Biochemist: What surface of the target does the binder cover?

Structural biologist: A largely helical face of the gamma subclass chorismate mutase AroQ from Kibdelosporangium, with hydrophobic side chains flanked by basic and acidic ones. The structures and outcomes are all computed, with each change's effect inferred from a prediction of the interface rather than measured.

Biochemist: The target sequence is: MVGLAAGPGDPFGPLAELAVRRVMLSDLVAAAKFGTGRQIDDPVREQQILDGVVAESLRRGMPSGPPARFFRAQIKASKIVQRGLFRRWERHPDERPGRTPDLETEVRPQLDLLTEQILGQLHATVELWRPTMLCGIWRLDDIVHPLDELHRHAVAVSLHPVFVR

The starting three-helix minibinder is: MSIEEILEFFKDPMERLEVLFFIELLAIIRRIKRLLDRGASGEEIEKLIEEFERAIDDFQEQMRRLEEQER

Here is the predicted structure of the unmutated complex.
């Protein structure tokens, strides 16, 4: 029901919601990799993501450094979730996912869409990238407090470049 | 996963401080909201706000010291 606001209310709300969605997709990435021999670290894919972010930032006429830093944090947040879930599922086999999604056809297209949406929000908010301590963190808590500790910390990792500077 | 393990993903000392600080602030805000939800006194809430302010001050001091060490 709540639409995106263009005014001074919560300029980072849409970005935060997209970042949370991307962090939550890490569950599917982990499920696709667990037990298959695929590594959590995927430097070729990680560099492809960063190269795309840099290229698109330059096409939009904005500096590529801050978006690249943000997406490095997104990649780390995803790895944190994946490592935590691998550990959880090794210790508790009954919590393992019942289905193994296809990384290439089911998961990565969703990540690619979120990457484009997040990049759009970063470019739309670039002039507002300053710490907004109490107010911004207050609203972020509404989004993250229902998540478990692993995902709450991963979201904090993912968003720290925007909120803490 | 522990905060220490999370911090292992970050080699830059300044970024480690930023991540730790942000996680700490979120925890404090969560505690303030829980106090508000149960109708806690203004005095109880004020103590947590003071903790929030101290966390900001400590972070800024630590960042300043790290910046002085790096050239």
């Amino acid at each position: 029901m709540v639409g995106l606001a263009a005014g001074p209310g919560d300029p980072f709300g849409p970005l935060a919601e997209l970042a949370v969605r991307r962090v939550m997709l890490s569950d599917l990435v982990a499920a696709a990799k667990f037990g298959t021999g695929r590594q959590i670290d995927d430097p070729v894919r990680e560099q492809q993501i960063l190269d795309g972010v840099v290229a698109e930032s330059l096409r939009r006429g904005m500096p590529s450094g801050p978006p690249a830093r943000f997406f490095r944090a997104q990649i780390k947040a995803s790895k944190i979730v994946q490592r935590g879930l691998f550990r959880r599922w090794e210790r508790h086999p009954d919590e393992r996912p019942g289905r193994t999604p296809d990384l290439e056809t089911e998961v990565r297209p969703q990540l690619d869409l979120l990457t484009e949406q997040i990049l759009g929000q970063l470019h739309a908010t670039v002039e507002l990238w300053r710490p907004t301590m109490l107010c911004g963190i207050w609203r972020l808590d509404d989004i993250v407090h229902p998540l478990d500790e692993l995902h709450r910390h991963a979201v904090a990792v993912s968003l720290h470049p925007v909120f803490v500077r | 996963m522990s905060i220490e393990e999370i911090l292992e993903f970050f080699k830059d000392p300044m970024e480690r401080l930023e991540v730790l600080f942000f996680i700490e602030l979120l925890a404090i805000i969560r505690r303030i909201k829980r106090l508000l939800d149960r109708g806690a006194s203004g005095e109880e809430i004020e103590k947590l706000i003071e903790e929030f302010e101290r966390a900001i001050d400590d972070f800024q001091e630590q960042m300043r010291r790290l910046e002085e060490q790096e050239r």

Residues numbered up to 71 here are the binder's, and higher ones the target's. Each mutant builds on the best design so far, the incumbent. What do S2N and E18A do?

Structural biologist: Ser2 has no steady target contact, while Glu18, in the second helix, rests against the target's Val164. Predicted affinity increases, making this mutant the incumbent. The binder shifts, Ala18 meets Val157 and His160, and Asn2 stays free. A small nonpolar side chain may fit this patch better than a carboxylate, though neither change is tested alone.

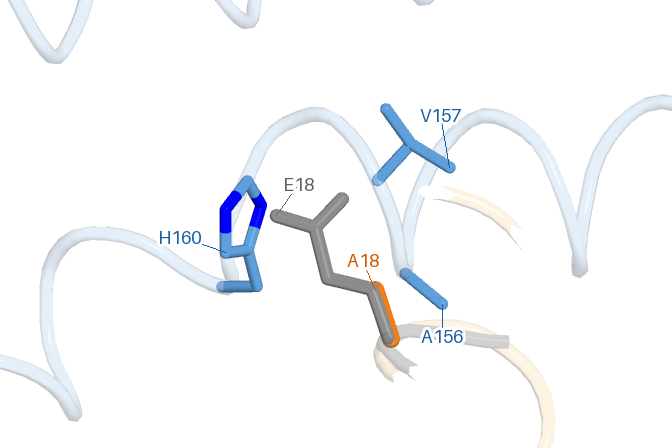
E18A near Ala156, Val157 and His160, with the old binder overlaid on the new pose, the old side chain gray, the new one orange and target residues blue. The close-ups each come from a single predicted structure, whose polar contacts are dashed; only those that persist from model to model count as bonds in the text.

Biochemist: What about F21Q with F59I?

Structural biologist: Both phenylalanines touch the target's Phe163, and Phe59 also reaches His160 and Val164. The pair is predicted to weaken binding greatly. The pose moves, Gln21 loses contact, and Ile59 keeps only Phe163. Dismantling an aromatic cluster probably costs packing.

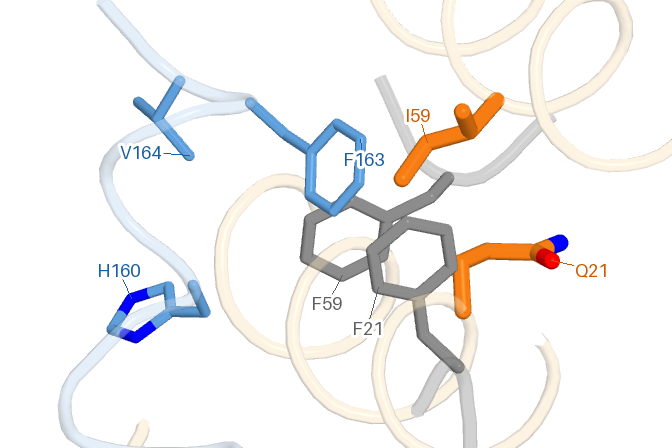
F59I and F21Q with the target's His160, Phe163 and Val164.

Biochemist: And E15R with I29V?

Structural biologist: Glu15 lies against the target's Ile80 and Val157, and Ile29 against Leu134, Ile137 and Trp138. Predicted affinity decreases sharply. No reliable pose emerges, so any explanation is tentative: arginine may be unwelcome near the target's basic residues, and valine may underfill the hydrophobic patch.

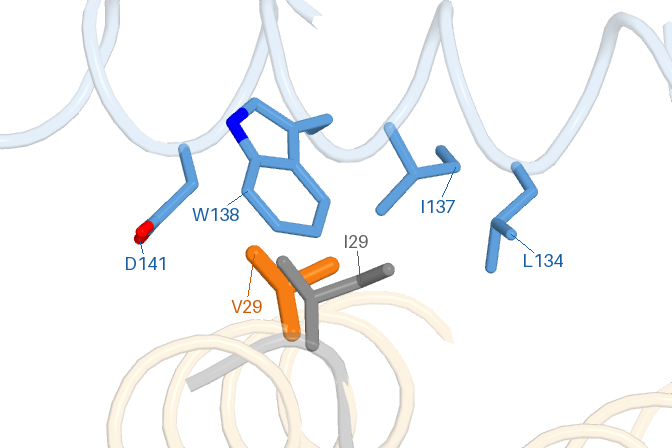
I29V, overlaid on the earlier design's pose, with Leu134, Ile137, Trp138 and Asp141.

Biochemist: How does F21S with R30E fare?

Structural biologist: Phe21 contacts the target's Phe163, and Arg30 forms a salt bridge with Asp141. This mutant is predicted to weaken binding. Ser21 makes no lasting contact, and Glu30 puts negative charge beside Asp141. Lost packing and repulsion could both contribute.

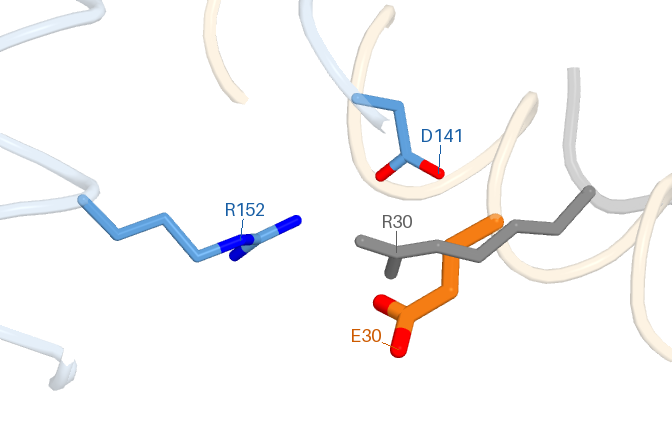
R30E with the target's Asp141 and Arg152.

Biochemist: Suppose we take D12W and I29M.

Structural biologist: Asp12, in a binder loop, pairs with the target's Lys76, while Ile29 sits on Leu134, Ile137 and Trp138. There is a large decrease in predicted affinity. Trp12 reaches Ile80 and Arg83 but gives up the salt bridge, Met29 misses Ile137, and the binder's Lys33 loses its bridge to Asp141. The new packing apparently cannot repay those losses.

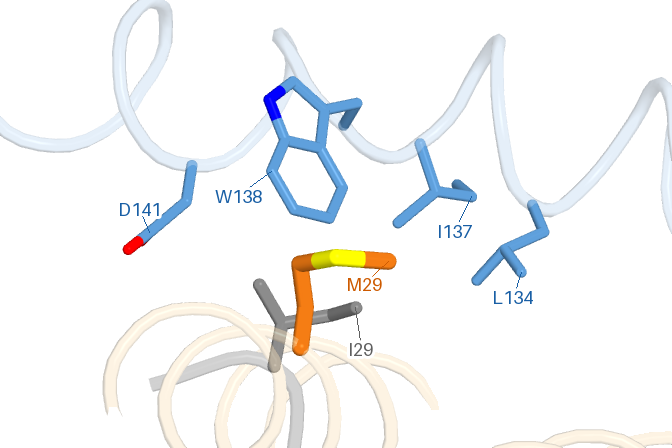
I29M beside Leu134, Ile137, Trp138 and Asp141.

Biochemist: What happens with F52L and I56E in the third helix?

Structural biologist: Phe52 covers the target's Met133, Leu134 and Ile137, and Ile56 touches Arg130 and Phe163. Together the changes are predicted to strengthen binding, so this becomes the incumbent, with S2N and E18A retained. Leu52 has no steady contact and Glu56 only grazes Leu134, so local contacts do not explain the gain. Repositioning may help: the binder's Met1 now meets Ile80 and Arg83, and its Ile3 meets His153, although the Asp12 salt bridge goes.

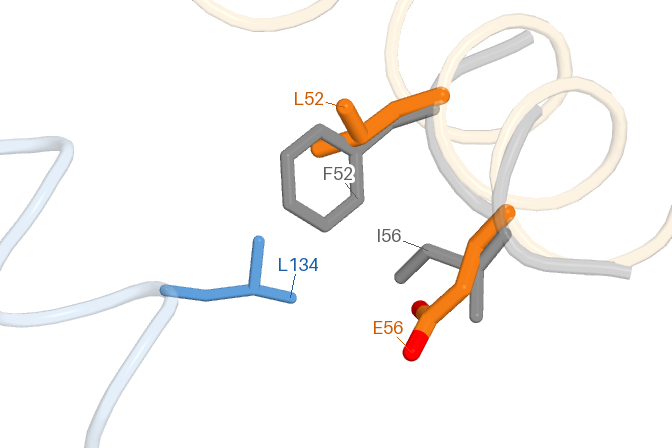
F52L and I56E near Leu134, with the old binder overlaid on the new pose.

Biochemist: Where do V19I and Q60D lead?

Structural biologist: Val19 nestles against the target's Val157 and His160, and Gln60 has no regular partner. Predicted affinity is essentially unchanged, and the incumbent stays. Ile19 keeps the same neighbours and Asp60 forms a salt bridge with Arg130, while the binder's Phe9 loses packing against Lys76 and Lys79. Gains and losses may cancel.

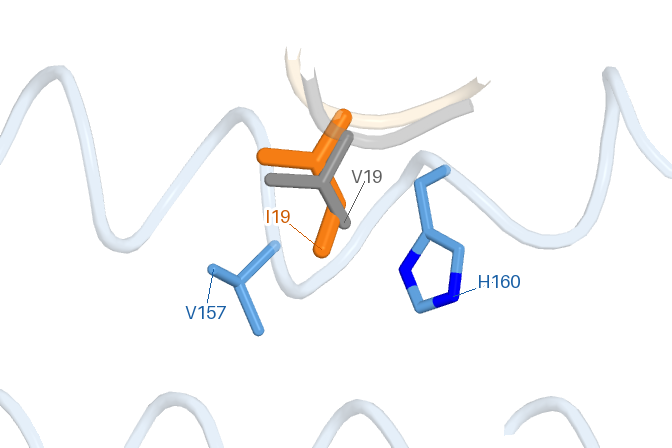
V19I against the target's Val157 and His160.

Biochemist: And F9M with R30Q?

Structural biologist: Phe9, in the first helix, lies across the target's Lys76, Lys79, Ile80 and Arg83, with a hydrogen bond to Lys76 involving backbone. Arg30 pairs with Asp141 and leans on His145. Predicted affinity decreases steeply. Met9 keeps only Lys76 and Ile80, while Gln30 hydrogen-bonds to His145 but cannot supply the salt bridge. Either loss could matter.

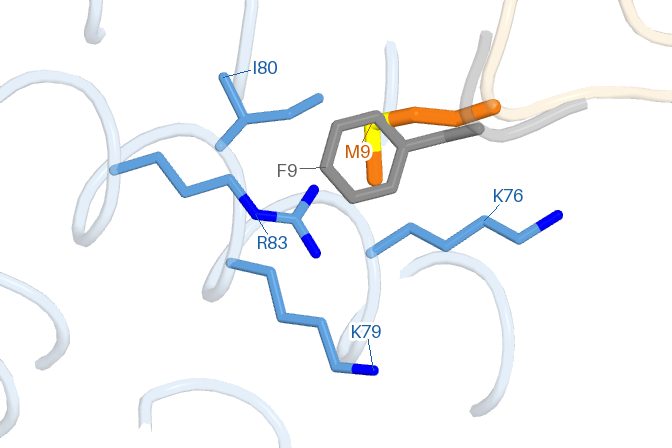
F9M with the target's Lys76, Lys79, Ile80 and Arg83.

Biochemist: What if F9M comes with R64H instead?

Structural biologist: Phe9 starts from the same contacts, and Arg64 has no steady ones. Predicted affinity holds about level, leaving the incumbent in place. Met9 again keeps Lys76 and Ile80, and His64 stays free. Methionine therefore seems tolerable, which points toward R30Q as the costlier change in the previous mutant.

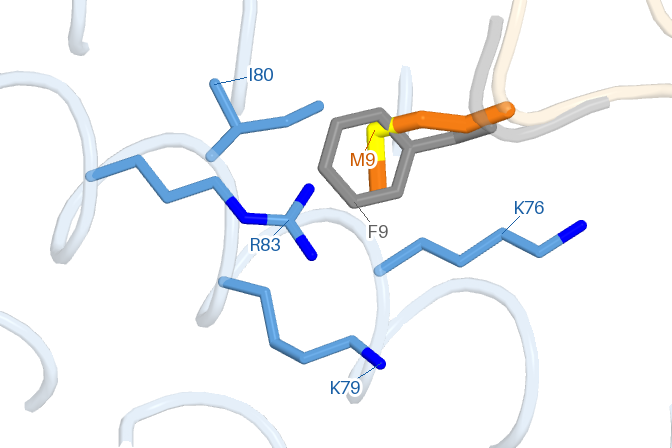
F9M beside Lys76, Lys79, Ile80 and Arg83 of the target.

Biochemist: And F9M with M14E?

Structural biologist: Phe9 covers the patch around the target's Ile80, whereas Met14 just brushes Val164. Here predicted affinity decreases. Glu14 forms a salt bridge with Lys76 and a hydrogen bond with His160, but the binder shifts. Met9 only skims Arg87, and Met1 leaves Ile80 and Arg83. The new polar contacts may draw the binder out of a better position.

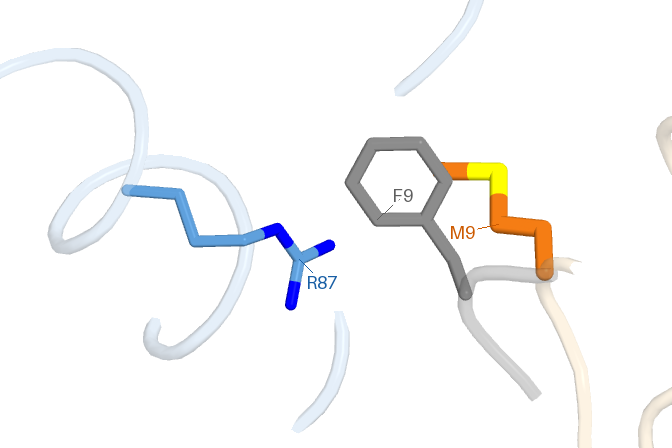
F9M near Arg87, with the old binder overlaid on the new pose.

Biochemist: How about M14E with Q60D?

Structural biologist: Met14 hardly contacts the target's Val164, and Gln60 is free. The combination is predicted to weaken binding substantially. Glu14 again engages Lys76 and His160, while Asp60 pairs with Arg130 and hydrogen-bonds to the backbone of Arg165. Meanwhile the binder's Met1, Phe9 and Val19 each lose some packing. Since Q60D was tolerated alongside V19I, Glu14 is the likelier culprit, perhaps because burying its charge costs more than pairing returns.

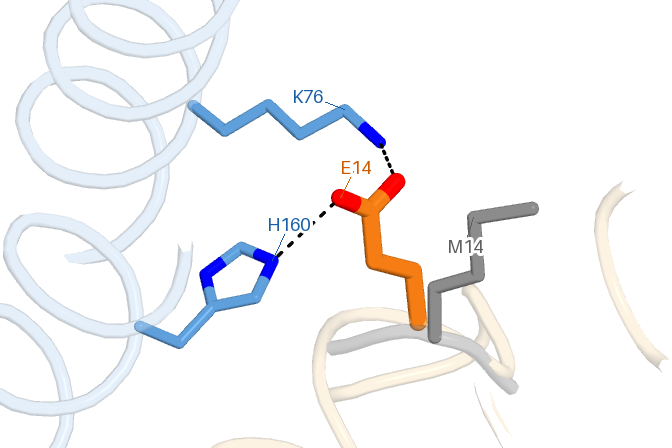
M14E with Lys76 and His160, the old binder overlaid on the new pose.

Biochemist: What do L25P and R30Y do?

Structural biologist: Leu25 rests on the target's Leu134 and Ile137, and Arg30 contacts Asp141 and His145. Predicted affinity decreases markedly. Pro25 keeps leucine's neighbours, but proline lacks the amide hydrogen a helix needs and probably strains it. Tyr30 retains His145 without the salt bridge.

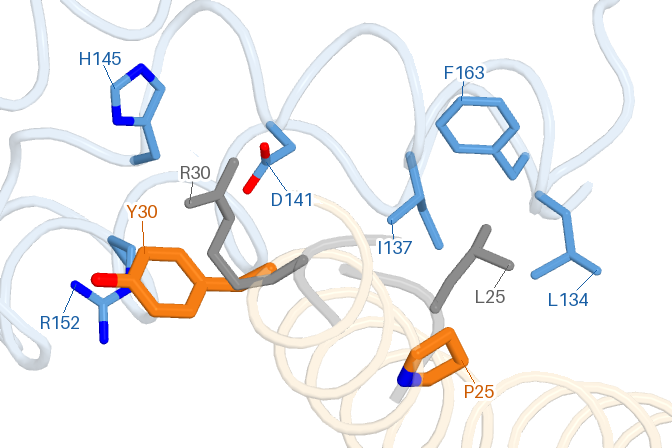
L25P and R30Y among Leu134, Ile137, Asp141, His145, Arg152 and Phe163.

Biochemist: And M1W with M14A?

Structural biologist: Met1 sits against the target's Ile80 and Arg83, and Met14 grazes Val164. These changes are predicted to weaken binding. Trp1 keeps both partners and adds Leu150, while Ala14 still brushes Val164. The contacts offer no clear explanation.

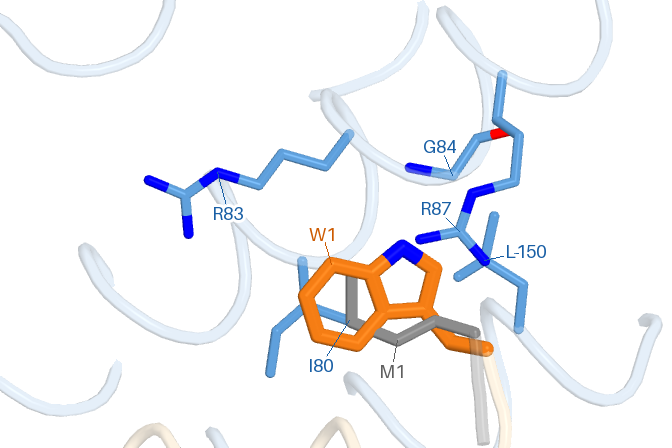
M1W with the target's Ile80, Arg83, Gly84, Arg87 and Leu150.

Biochemist: What comes of I23E with L25F?

Structural biologist: Ile23 touches the target's His153, and Leu25 touches Leu134 and Ile137. The result is a large decrease in predicted affinity. Glu23 turns to a salt bridge with Arg152, Phe25 trades Leu134 for Phe163, and the binder shifts, taking Met1 off Ile80 and Arg83. Added charge and bulk may disturb how the central helix sits.

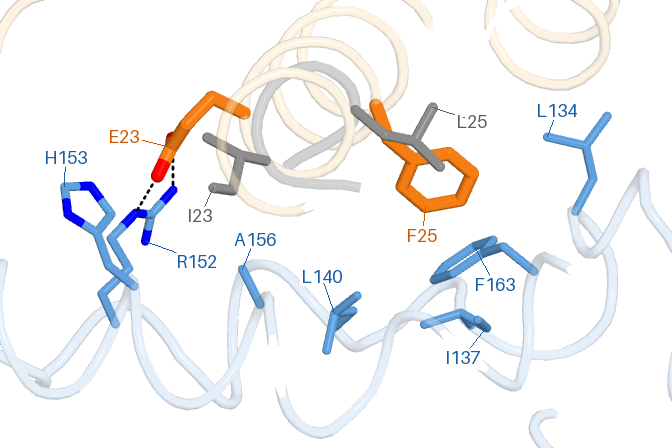
L25F and I23E among Leu134, Ile137, Arg152, His153 and Phe163.

Biochemist: How does F9M behave with F10V?

Structural biologist: Phe9 lies over the target's Ile80 and its basic neighbours, while Phe10, in the following loop, spans Lys76, Val157 and His160. Binding is predicted to weaken a great deal. Met9 contacts Lys79, Ile80 and Arg83 but loses the hydrogen bond to Lys76, and Val10 reaches only Val157. As F9M can be tolerated, valine's short reach is the likelier problem.

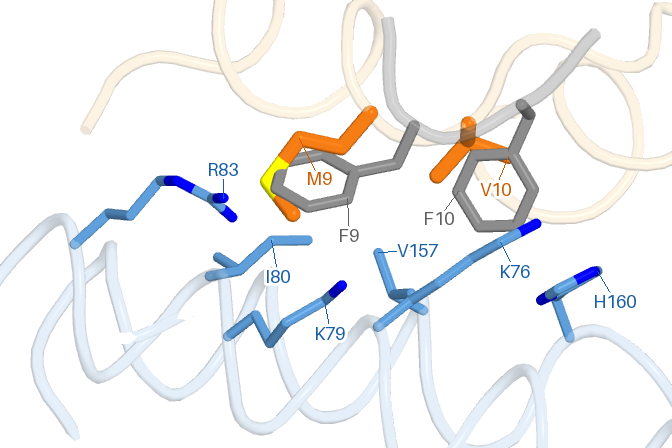
F9M and F10V with Lys76, Lys79, Ile80, Arg83, Val157 and His160.

Biochemist: What about E15L and F22M?

Structural biologist: Glu15 hydrogen-bonds to the target's His160, and Phe22 sits among Ile137, Leu140, Ala156, Leu159 and Phe163. Predicted affinity decreases greatly. Leu15 touches His160 but cannot make that bond, and Met22 gains His160 while losing Leu140 and Leu159. A flexible chain probably fills this hydrophobic hollow less well than a ring.

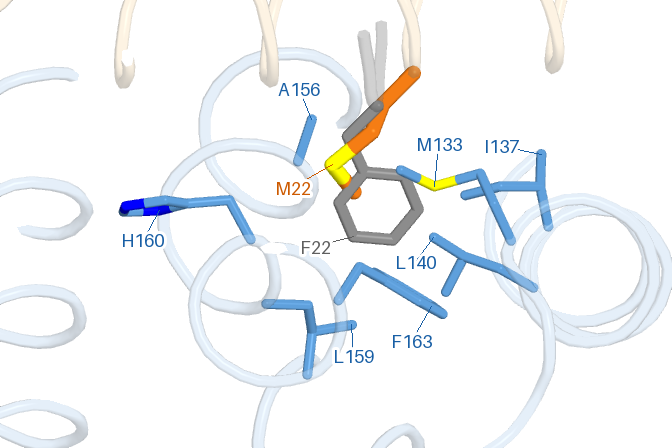
F22M amid Ile137, Leu140, Ala156, Leu159, His160 and Phe163.

Biochemist: And F9E with I29P?

Structural biologist: Phe9 covers the stretch from the target's Lys76 to Arg83, and Ile29 contacts Ile137, Trp138 and Asp141. This pair is predicted to weaken binding severely. Glu9 keeps the hydrogen bond to Lys76 and pairs with Arg83, but forfeits the ring's packing. Pro29 keeps its neighbours yet may distort the helix, consistent with the binder's Phe21 leaving Phe163 and Phe22 leaving Ile137.

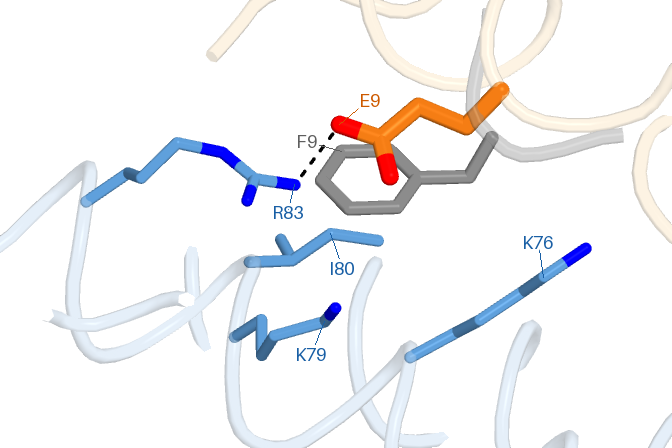
F9E with the target's Lys76, Lys79, Ile80 and Arg83.

Biochemist: What do K33P and F59H do?

Structural biologist: Lys33 forms salt bridges with the target's Asp141 and Asp142, lies along Trp138 and hydrogen-bonds to its backbone. Phe59 touches Phe163. Predicted affinity decreases sharply. Pro33 has no steady contact, His59 hydrogen-bonds to His160 instead of meeting Phe163, and the pose moves. Losing the lysine anchor, straining the helix and giving up aromatic packing could all contribute.

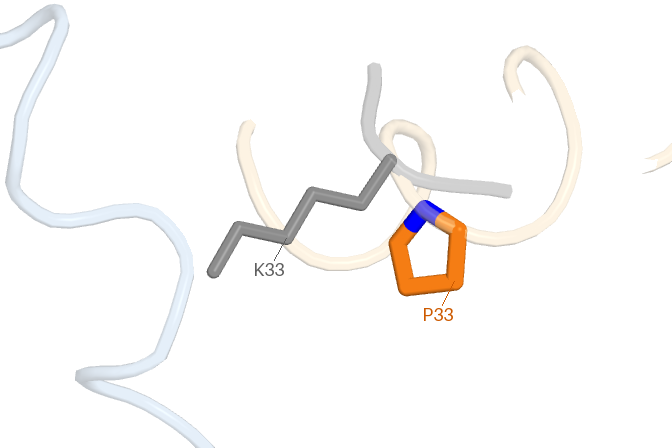
K33P, with the old binder overlaid on the new pose and no target residue close enough to be drawn.

Biochemist: Which design comes out best overall?

Structural biologist: The one carrying S2N, E18A, F52L and I56E. Its predicted affinity is far higher than the starting design's, and its interface is modelled with confidence.

Its sequence is: MNIEEILEFFKDPMERLAVLFFIELLAIIRRIKRLLDRGASGEEIEKLIEELERAEDDFQEQMRRLEEQER

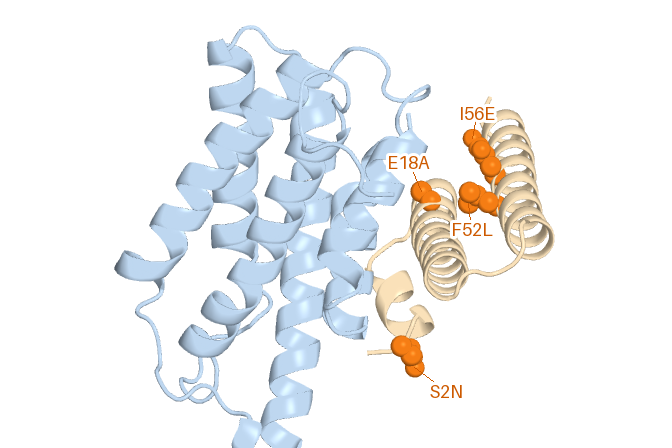
The whole final complex, with the target pale blue, the binder pale orange and side chains that differ from the start as orange spheres.

Biochemist: So what does this target want from a binder?

Structural biologist: Because the changes come in pairs, individual preferences are inferences. The predictions favor an unbroken second helix with a hydrophobic face: Phe22 in the hollow around the target's Leu140 and Leu159, Leu25 and Ile29 along Ile137, and Ile23 against His153. They also favor the binder's Phe21 and Phe59 on the target's Phe163, and its Phe10 spanning Lys76, Val157 and His160. Binder position 9 suits phenylalanine, or sometimes methionine, over Ile80, and position 19 accepts valine or isoleucine.

For polar contacts, they favor the binder's Arg30 and Lys33 facing the acidic patch at Asp141 and Asp142, and Glu15 near His160. The best design has a small side chain at 18 and does without the large hydrophobic ones at 52 and 56.

The predictions argue against proline in the central helix, losing the positive charge at 30, glutamate at 14, and trading snug hydrophobic packing for an extra salt bridge.